# Nanobody variants against an extracellular protein of Lactiplantibacillus fabifermentans

The surface covered by the nanobody consisted mainly of strands and loops of the target, an extracellular protein from Lactiplantibacillus fabifermentans, and mixed hydrophobic side chains with polar and charged groups. All structures, and all verdicts on whether a change helped, harmed or preserved binding, were computed rather than measured.

Target sequence: MRKRWWLLGLLVVILGLGWLGYDHIYLESDNHATQMIDTQLNTAVKSSHHTDLLKLAKDTKTEQFIRKIPKNAQFSETSGFQGGSKHDGLYVTAIDHHTIDLDVEQTGRTTWRVTKISVRS

Starting nanobody, numbered sequentially along the chain: EVQLAESGGGLVEPGGSLRLSCAASGRISKIFLMGWGRQAPGKQRELVATITSSRSPYYVDSVKGRFTISRDNAKNTVYLQMNSLKPEDTAVYYCNADYRTVDGRPGFSWGQGTQVTVSS

Co-folded model of the target and the binder:
């Protein structure tokens, strides 16, 4: 009797169900969106003279703020989705004791991209 | 585990006022951001206002000058004072919070909503 290969079939089903649960629960989740946004911002702030972050500035006030951020500052307390649409969603974060409003586009089922940032007065 | 309870909705005539409250309860160590969204029938939920733990407010343009958001950090409660109400403000108002649990995990929750109706 060849019982080992139906055990392999059971393993494949279990791994498939685990992946579907991971994909559906986490990868589409607001927690995943928040982590992707946080990572994008903290990568951009590490660029030389904050150049990648400056490309996201929505206005001159925000550009002036970005140029003054300490070299080692990090974004923290990135929010969940606050409202808007897939193409223009609002998120909020903080850096250097200032609140930053984020324009975020959902680019796919499990992907988000920060398009603009603005310092809140 | 974290629950948000809205109150203060009701029926009011145009030009009137209402004050919404929302209390957060549960195993919370810190609430970074509290806010209000609203959803009218057949429309998407839209942002109304947010407020940080340092009490820095944000408002959408349609409510600036008429609505005031505030929070009591000791009570984990957010308020929305709505003045000069218009029929287009009619919606279910939902409170939300971005928080960290006592276990250190981030969380984001919406409340169940409270109905606001502005009509003569």
């Amino acid at each position: 009797m060849r019982k080992r290969w139906w055990l392999l079939g059971l393993l494949v089903v279990i791994l498939g169900l685990g992946w579907l649960g991971y994909d559906h629960i986490y990868l589409e989740s607001d927690n995943h969106a928040t982590q992707m946004i946080d990572t994008q911002l903290n990568t951009a702030v590490k660029s030389s003279h904050h150049t990648d972050l400056l490309k996201l500035a929505k206005d001159t006030k925000t550009e002036q703020f970005i140029r003054k951020i300490p070299k080692n500052a990090q974004f923290s307390e990135t929010s969940g989705f606050q409202g808007g649409s897939k193409h223009d969603g609002l998120y909020v974060t903080a850096i250097d004791h200032h609140t930053i409003d984020l324009d975020v586009e959902q680019t796919g089922r499990t992907t988000w991209r920060v398009t603009k940032i603005s310092v809140r007065s | 585990e974290v629950q948000l309870a809205e109150s203060g909705g009701g029926l009011v005539e145009p030009g009137g006022s209402l004050r919404l409250s929302c209390a957060a309860s549960g195993r919370i160590s810190k609430i970074f951001l509290m806010g209000w969204g609203r959803q009218a029938p057949g429309k998407q939920r839209e942002l109304v206002a947010t407020i940080t733990s340092s009490r820095s407010p944000y408002y959408v343009d349609s409510v600036k000058g008429r609505f005031t958001i505030s929070r009591d950090n000791a009570k984990n409660t957010v308020y929305l004072q709505m003045n000069s109400l218009k029929p287009e403000d009619t919606a279910v108002y939902y409170c939300n919070a971005d928080y960290r649990t006592v276990d250190g995990r981030p969380g984001f929750s919406w409340g169940q909503g409270t109905q606001v109706t502005v009509s003569s």

Initially, binder Lys30 and Phe32 in CDR1 met target Glu77, while Asp98 and Phe108 in CDR3 lay against the loop around target Gly80. Binder Leu33, Leu47 and Tyr58 together covered target Gln82, Leu90 and Val92, and CDR2 engaged target Thr99 and Arg120. Each variant was compared with its parent sequence, the best design up to that point.

## 1. Thr50 to Trp and Asn96 to Leu

Changing Thr50 to Trp in CDR2 and Asn96 to Leu in CDR3 lowered predicted affinity. Thr50 had hydrogen-bonded to target Arg120, and Asn96 had only grazed target Gln82. The variant could not be placed reliably, and neither change could be blamed individually.

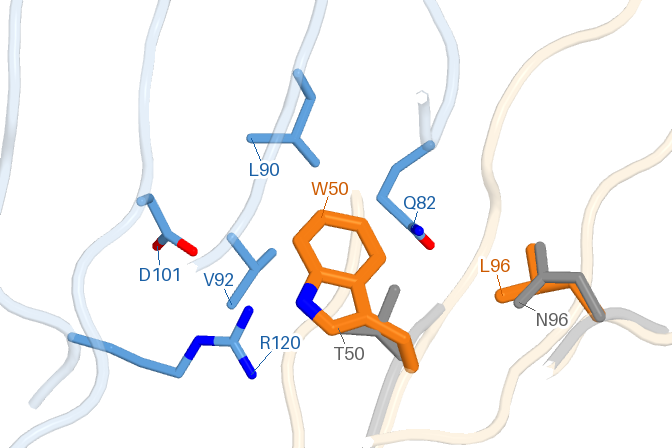
Thr50 to Trp and Asn96 to Leu laid onto the parent's pose, with old side chains gray, new ones orange, and target Gln82, Leu90, Val92, Asp101 and Arg120 blue. Dashes in these pictures mark polar contacts in a single prediction; the text counts only contacts that most of the models share.

## 2. Ser56 to Arg

The Ser56 to Arg variant, altered in CDR2, ranked lower. The serine's backbone had hydrogen-bonded to target Arg120, whereas the new binding geometry was uncertain. Repulsion between the arginines was a plausible cause.

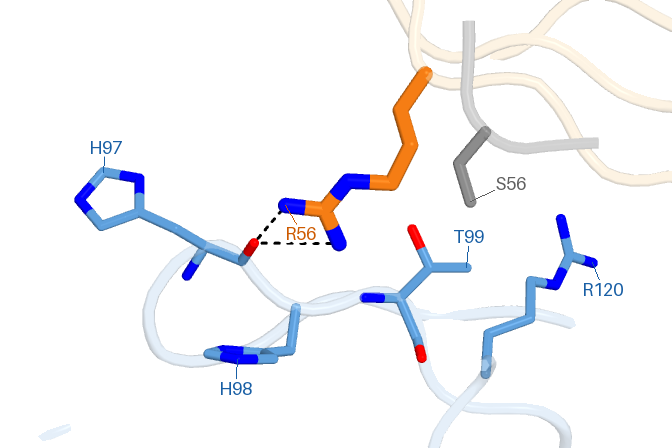
Ser56 to Arg, with target His97, His98, Thr99 and Arg120.

## 3. Ser56 to Leu

With Ser56 changed to Leu, the nanobody was predicted to bind better. The backbone hydrogen bond to target Arg120 persisted, and no new contact explained the gain, although leucine may have suited the aliphatic stem of that arginine. This variant became the parent sequence.

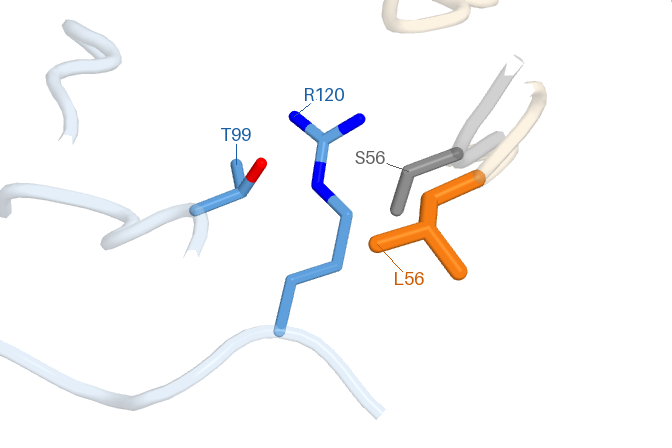
Ser56 to Leu, beside target Thr99 and Arg120.

## 4. Thr50 to Tyr

Thr50 to Tyr gave a far lower predicted affinity. Threonine had offered target Arg120 a hydrogen bond, but no dependable complex emerged with tyrosine. Together with the tryptophan variant, this suggested too little room for an aromatic ring.

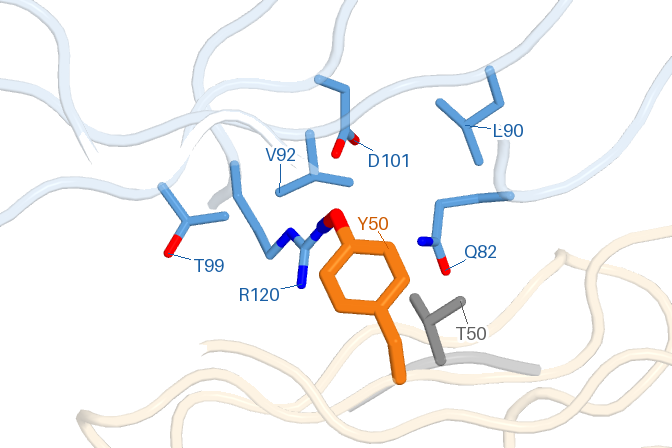
Thr50 to Tyr, with target Gln82, Leu90, Val92, Thr99, Asp101 and Arg120.

## 5. Tyr58 to Phe

Changing Tyr58 to Phe in CDR2 left the ranking essentially unchanged. The ring still rested against target Leu90 but no longer against Arg120, while binder Leu56 gained contact with target Ser121. The hydroxyl thus appeared dispensable, though the parent sequence kept tyrosine.

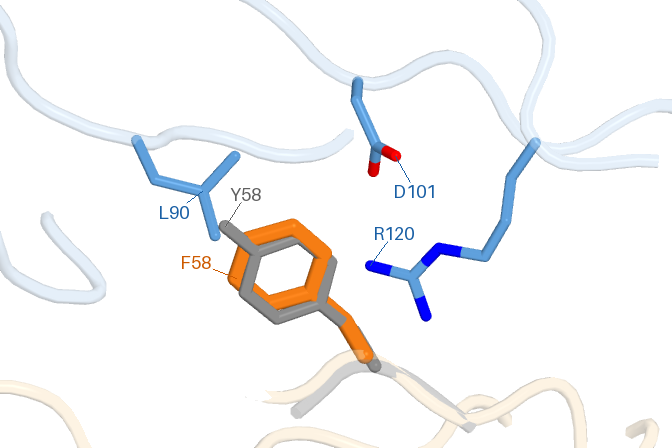
Tyr58 to Phe, near target Leu90, Asp101 and Arg120.

## 6. Tyr58 to Glu

The Tyr58 to Glu variant was expected to be a much weaker binder. Tyrosine had lain against target Leu90 and Arg120, and glutamate left the interface poorly defined. Since phenylalanine was tolerated, the likely problem was exchanging a ring for a charge beside the target's hydrophobic leucine.

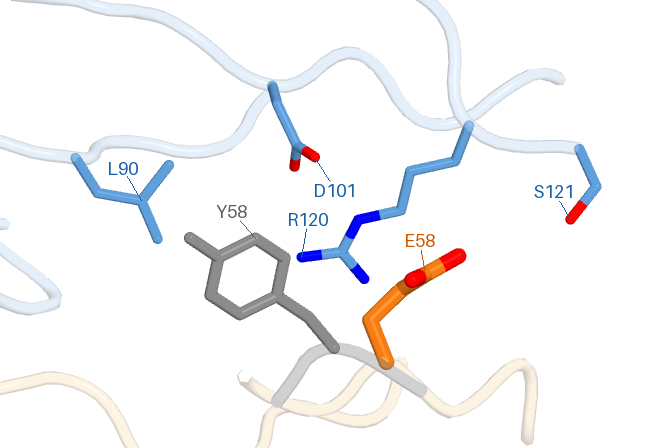
Tyr58 to Glu, with target Leu90, Asp101, Arg120 and Ser121.

## 7. Asp98 to Glu

Asp98 to Glu, in CDR3, ranked far lower. Aspartate had touched target Ser79 and hydrogen-bonded to Gln82 and the Gly80 backbone. The variant had no well-defined binding mode despite keeping the charge, suggesting that an extra methylene did not fit against this loop.

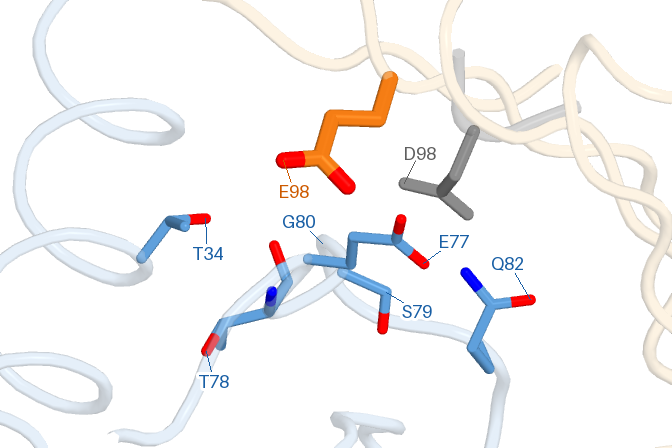
Asp98 to Glu, with target Thr34, Glu77, Thr78, Ser79, Gly80 and Gln82.

## 8. Leu56 to Tyr

After Leu56 was changed to Tyr, predicted affinity fell. Leucine had supported the backbone hydrogen bond to target Arg120, but the tyrosine's contacts could not be established. Its rigid ring may have fitted less comfortably.

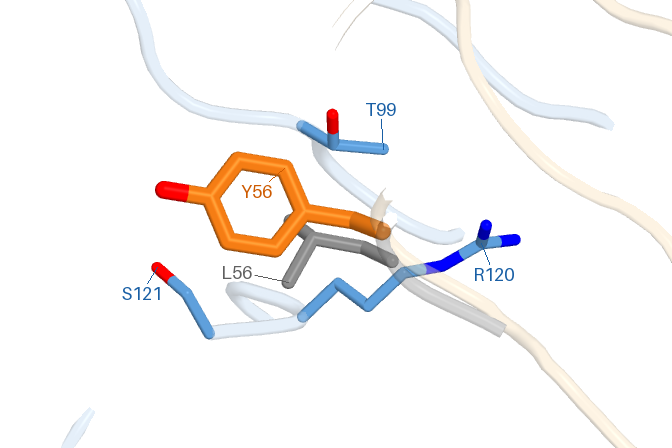
Leu56 to Tyr, beside target Thr99, Arg120 and Ser121.

## 9. Leu56 to Phe

The Leu56 to Phe variant was predicted to bind worse. Phenylalanine preserved the backbone hydrogen bond to target Arg120 and added packing against Arg120 and Ser121, so the contacts did not explain the decline. Neither aromatic residue matched leucine here.

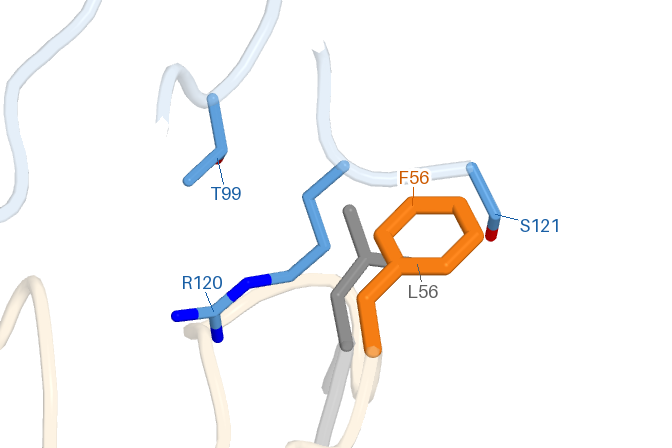
Leu56 to Phe, beside target Thr99, Arg120 and Ser121.

## 10. Phe32 to Leu and Thr52 to Glu

Combining Phe32 to Leu in CDR1 with Thr52 to Glu in CDR2 sharply lowered predicted affinity. Phe32 had leaned on target Glu77 and Thr52 on target Thr99, but the variant's placement was unreliable. The lost ring, the added charge or both could have been responsible.

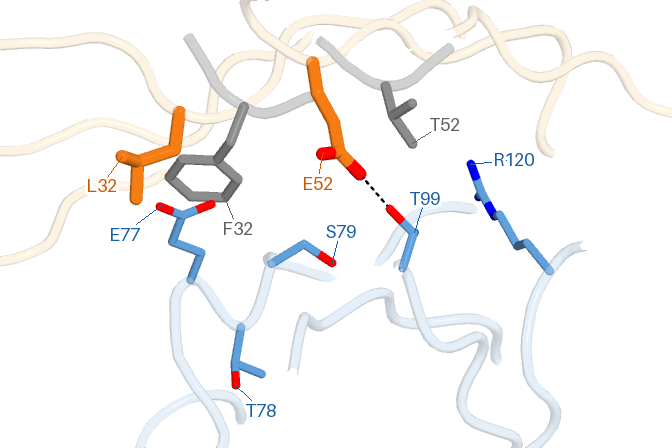
Phe32 to Leu and Thr52 to Glu, with target Glu77, Thr78, Ser79, Thr99 and Arg120.

## 11. Pro57 to Leu

Pro57 to Leu, in CDR2, ranked far below the parent sequence. Proline had only brushed target Arg120, yet its replacement left no convincing complex. Direct contacts explained little, and proline's constrained backbone may instead have positioned binder Leu56 and Tyr58.

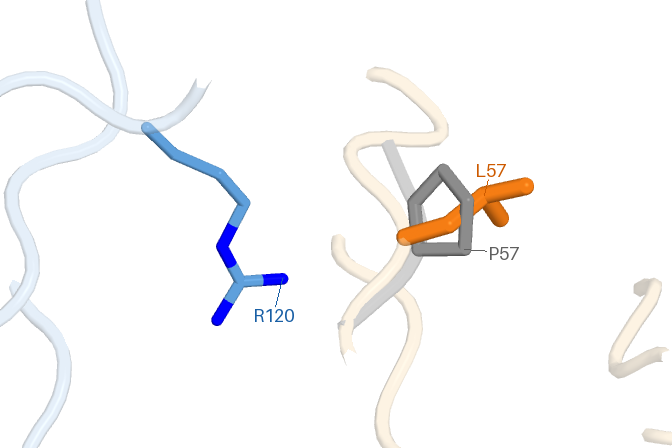
Pro57 to Leu laid onto the parent's pose, with target Arg120.

## 12. Leu33 to Trp and Phe108 to Asn

Changing Leu33 to Trp in CDR1 and Phe108 to Asn in CDR3 was expected to yield a much weaker binder. In the parent sequence, Leu33 met target Gln82 and Val92, and Phe108 met target Gly80 and Phe81. The new contacts were uncertain. Tryptophan may have crowded the interface, but its effect was not isolated.

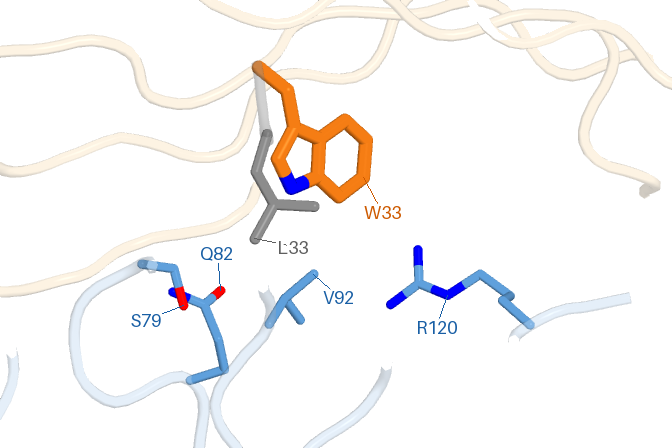
Leu33 to Trp, with target Ser79, Gln82, Val92 and Arg120.

## 13. Phe32 to Val

The Phe32 to Val variant ranked lower. The ring had rested on target Glu77, and no trustworthy arrangement was found with valine. The shorter, branched side chain perhaps covered the glutamate's aliphatic portion less well.

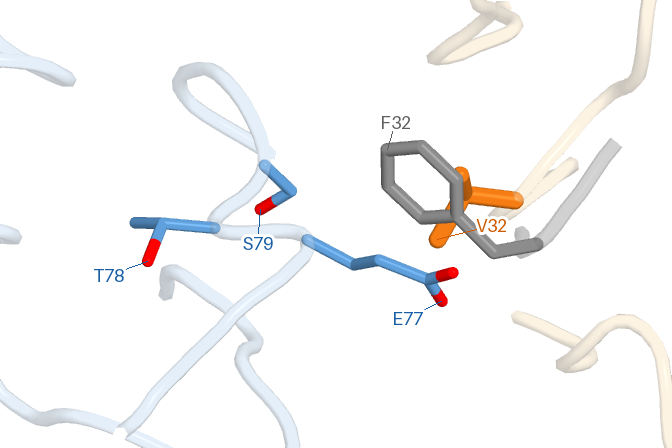
Phe32 to Val, near target Glu77, Thr78 and Ser79.

## 14. Arg105 to Ser and Phe108 to Lys

With Arg105 changed to Ser and Phe108 to Lys, both in CDR3, predicted affinity was far higher. Position 105 had no consistent target contact before or after. Lys108 kept phenylalanine's contact with target Gly80 but not Phe81, and binder Phe32 now reached target Ser79. These shifts did not clearly explain the gain, and neither change could be credited alone. Both entered the parent sequence.

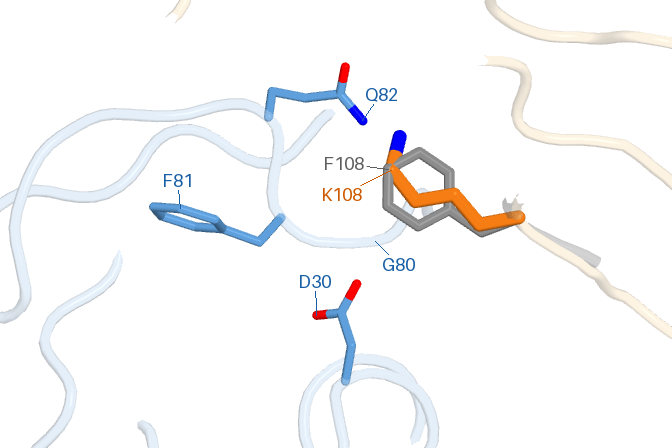
Phe108 to Lys, with target Asp30, Gly80, Phe81 and Gln82.

## 15. Thr52 to Ser

The Thr52 to Ser variant was predicted to bind better. Serine maintained the packing against target Thr99 and added a hydrogen bond to it. Removing the methyl group may have let the hydroxyl turn toward its partner. The change was carried forward.

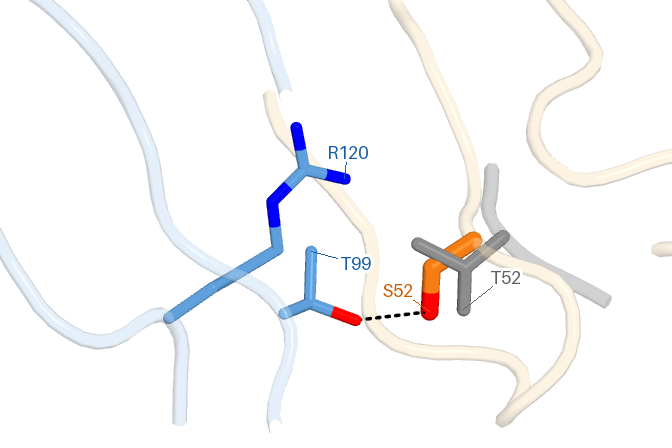
Thr52 to Ser, beside target Thr99 and Arg120.

## 16. Phe32 to Pro

Phe32 to Pro ranked far lower. Proline still touched target Glu77, but the CDR3 contacts shifted. Binder Pro106 gained a backbone hydrogen bond to target Asn31 and contact with Thr34, while binder Lys108 traded packing against target Gly80 for a hydrogen bond to the Phe81 backbone. These additions apparently did not offset the lost aromatic ring or a possible distortion of CDR1.

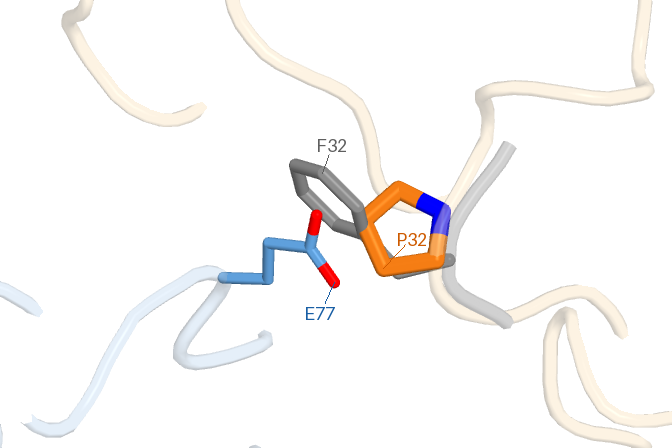
Phe32 to Pro, beside target Glu77.

## 17. Asp98 to Asn

Changing Asp98 to Asn left predicted affinity about the same. Asparagine retained the contact with target Ser79 and the hydrogen bond to the Gly80 backbone, but lost the bond to Gln82. Binder Lys108 gained packing and a salt bridge with target Asp30 and a hydrogen bond to Asn31, possibly compensating. Given the glutamate result, length seemed more important than charge at position 98. Aspartate was retained.

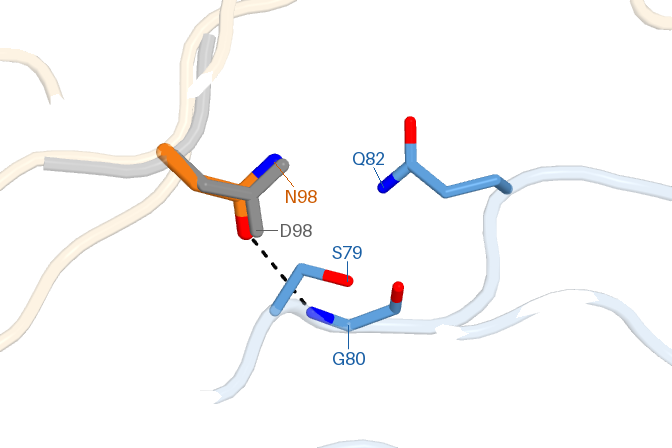
Asp98 to Asn, with target Ser79, Gly80 and Gln82.

## The resulting design and the target's preferences

Best sequence overall: EVQLAESGGGLVEPGGSLRLSCAASGRISKIFLMGWGRQAPGKQRELVATISSSRLPYYVDSVKGRFTISRDNAKNTVYLQMNSLKPEDTAVYYCNADYRTVDGSPGKSWGQGTQVTVSS

This design carried Thr52 to Ser, Ser56 to Leu, Arg105 to Ser and Phe108 to Lys, and ranked far above the start. Its confidently predicted interface also included a salt bridge from binder Arg100 to target Glu77.

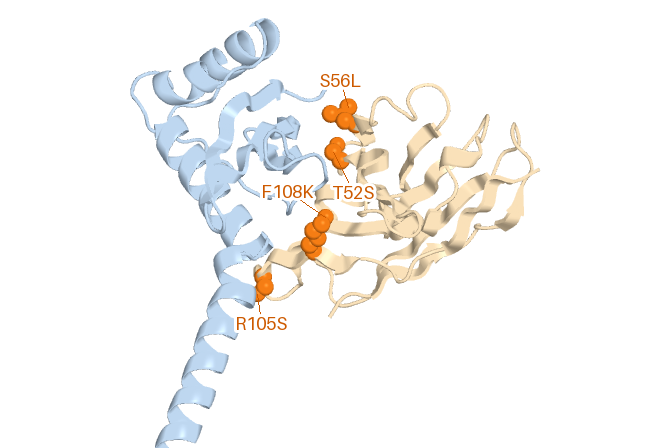
The whole final complex, with the target pale blue, the binder pale orange and side chains differing from the start as orange spheres.

Along the target loop from Glu77 to Gln82, the predictions favored phenylalanine at binder position 32 and a short polar residue, aspartate or asparagine, at 98. Ser105 and Lys108 were favored as a pair. Binder Lys30 and Arg100 supplied positive charge and Leu33 and Leu47 hydrophobic packing, although none of these was changed alone.

Around target Leu90, Thr99 and Arg120, the predictions favored small hydroxyl residues in the binder, threonine at 50 and serine at 52, followed by leucine at 56, proline at 57 and an aromatic ring at 58. They argued against bulky rings at 50, arginine or aromatics at 56, glutamate at 58 or 98, and valine or proline at 32. Side-chain size and shape appeared to be a better guide to predicted affinity than added contacts alone.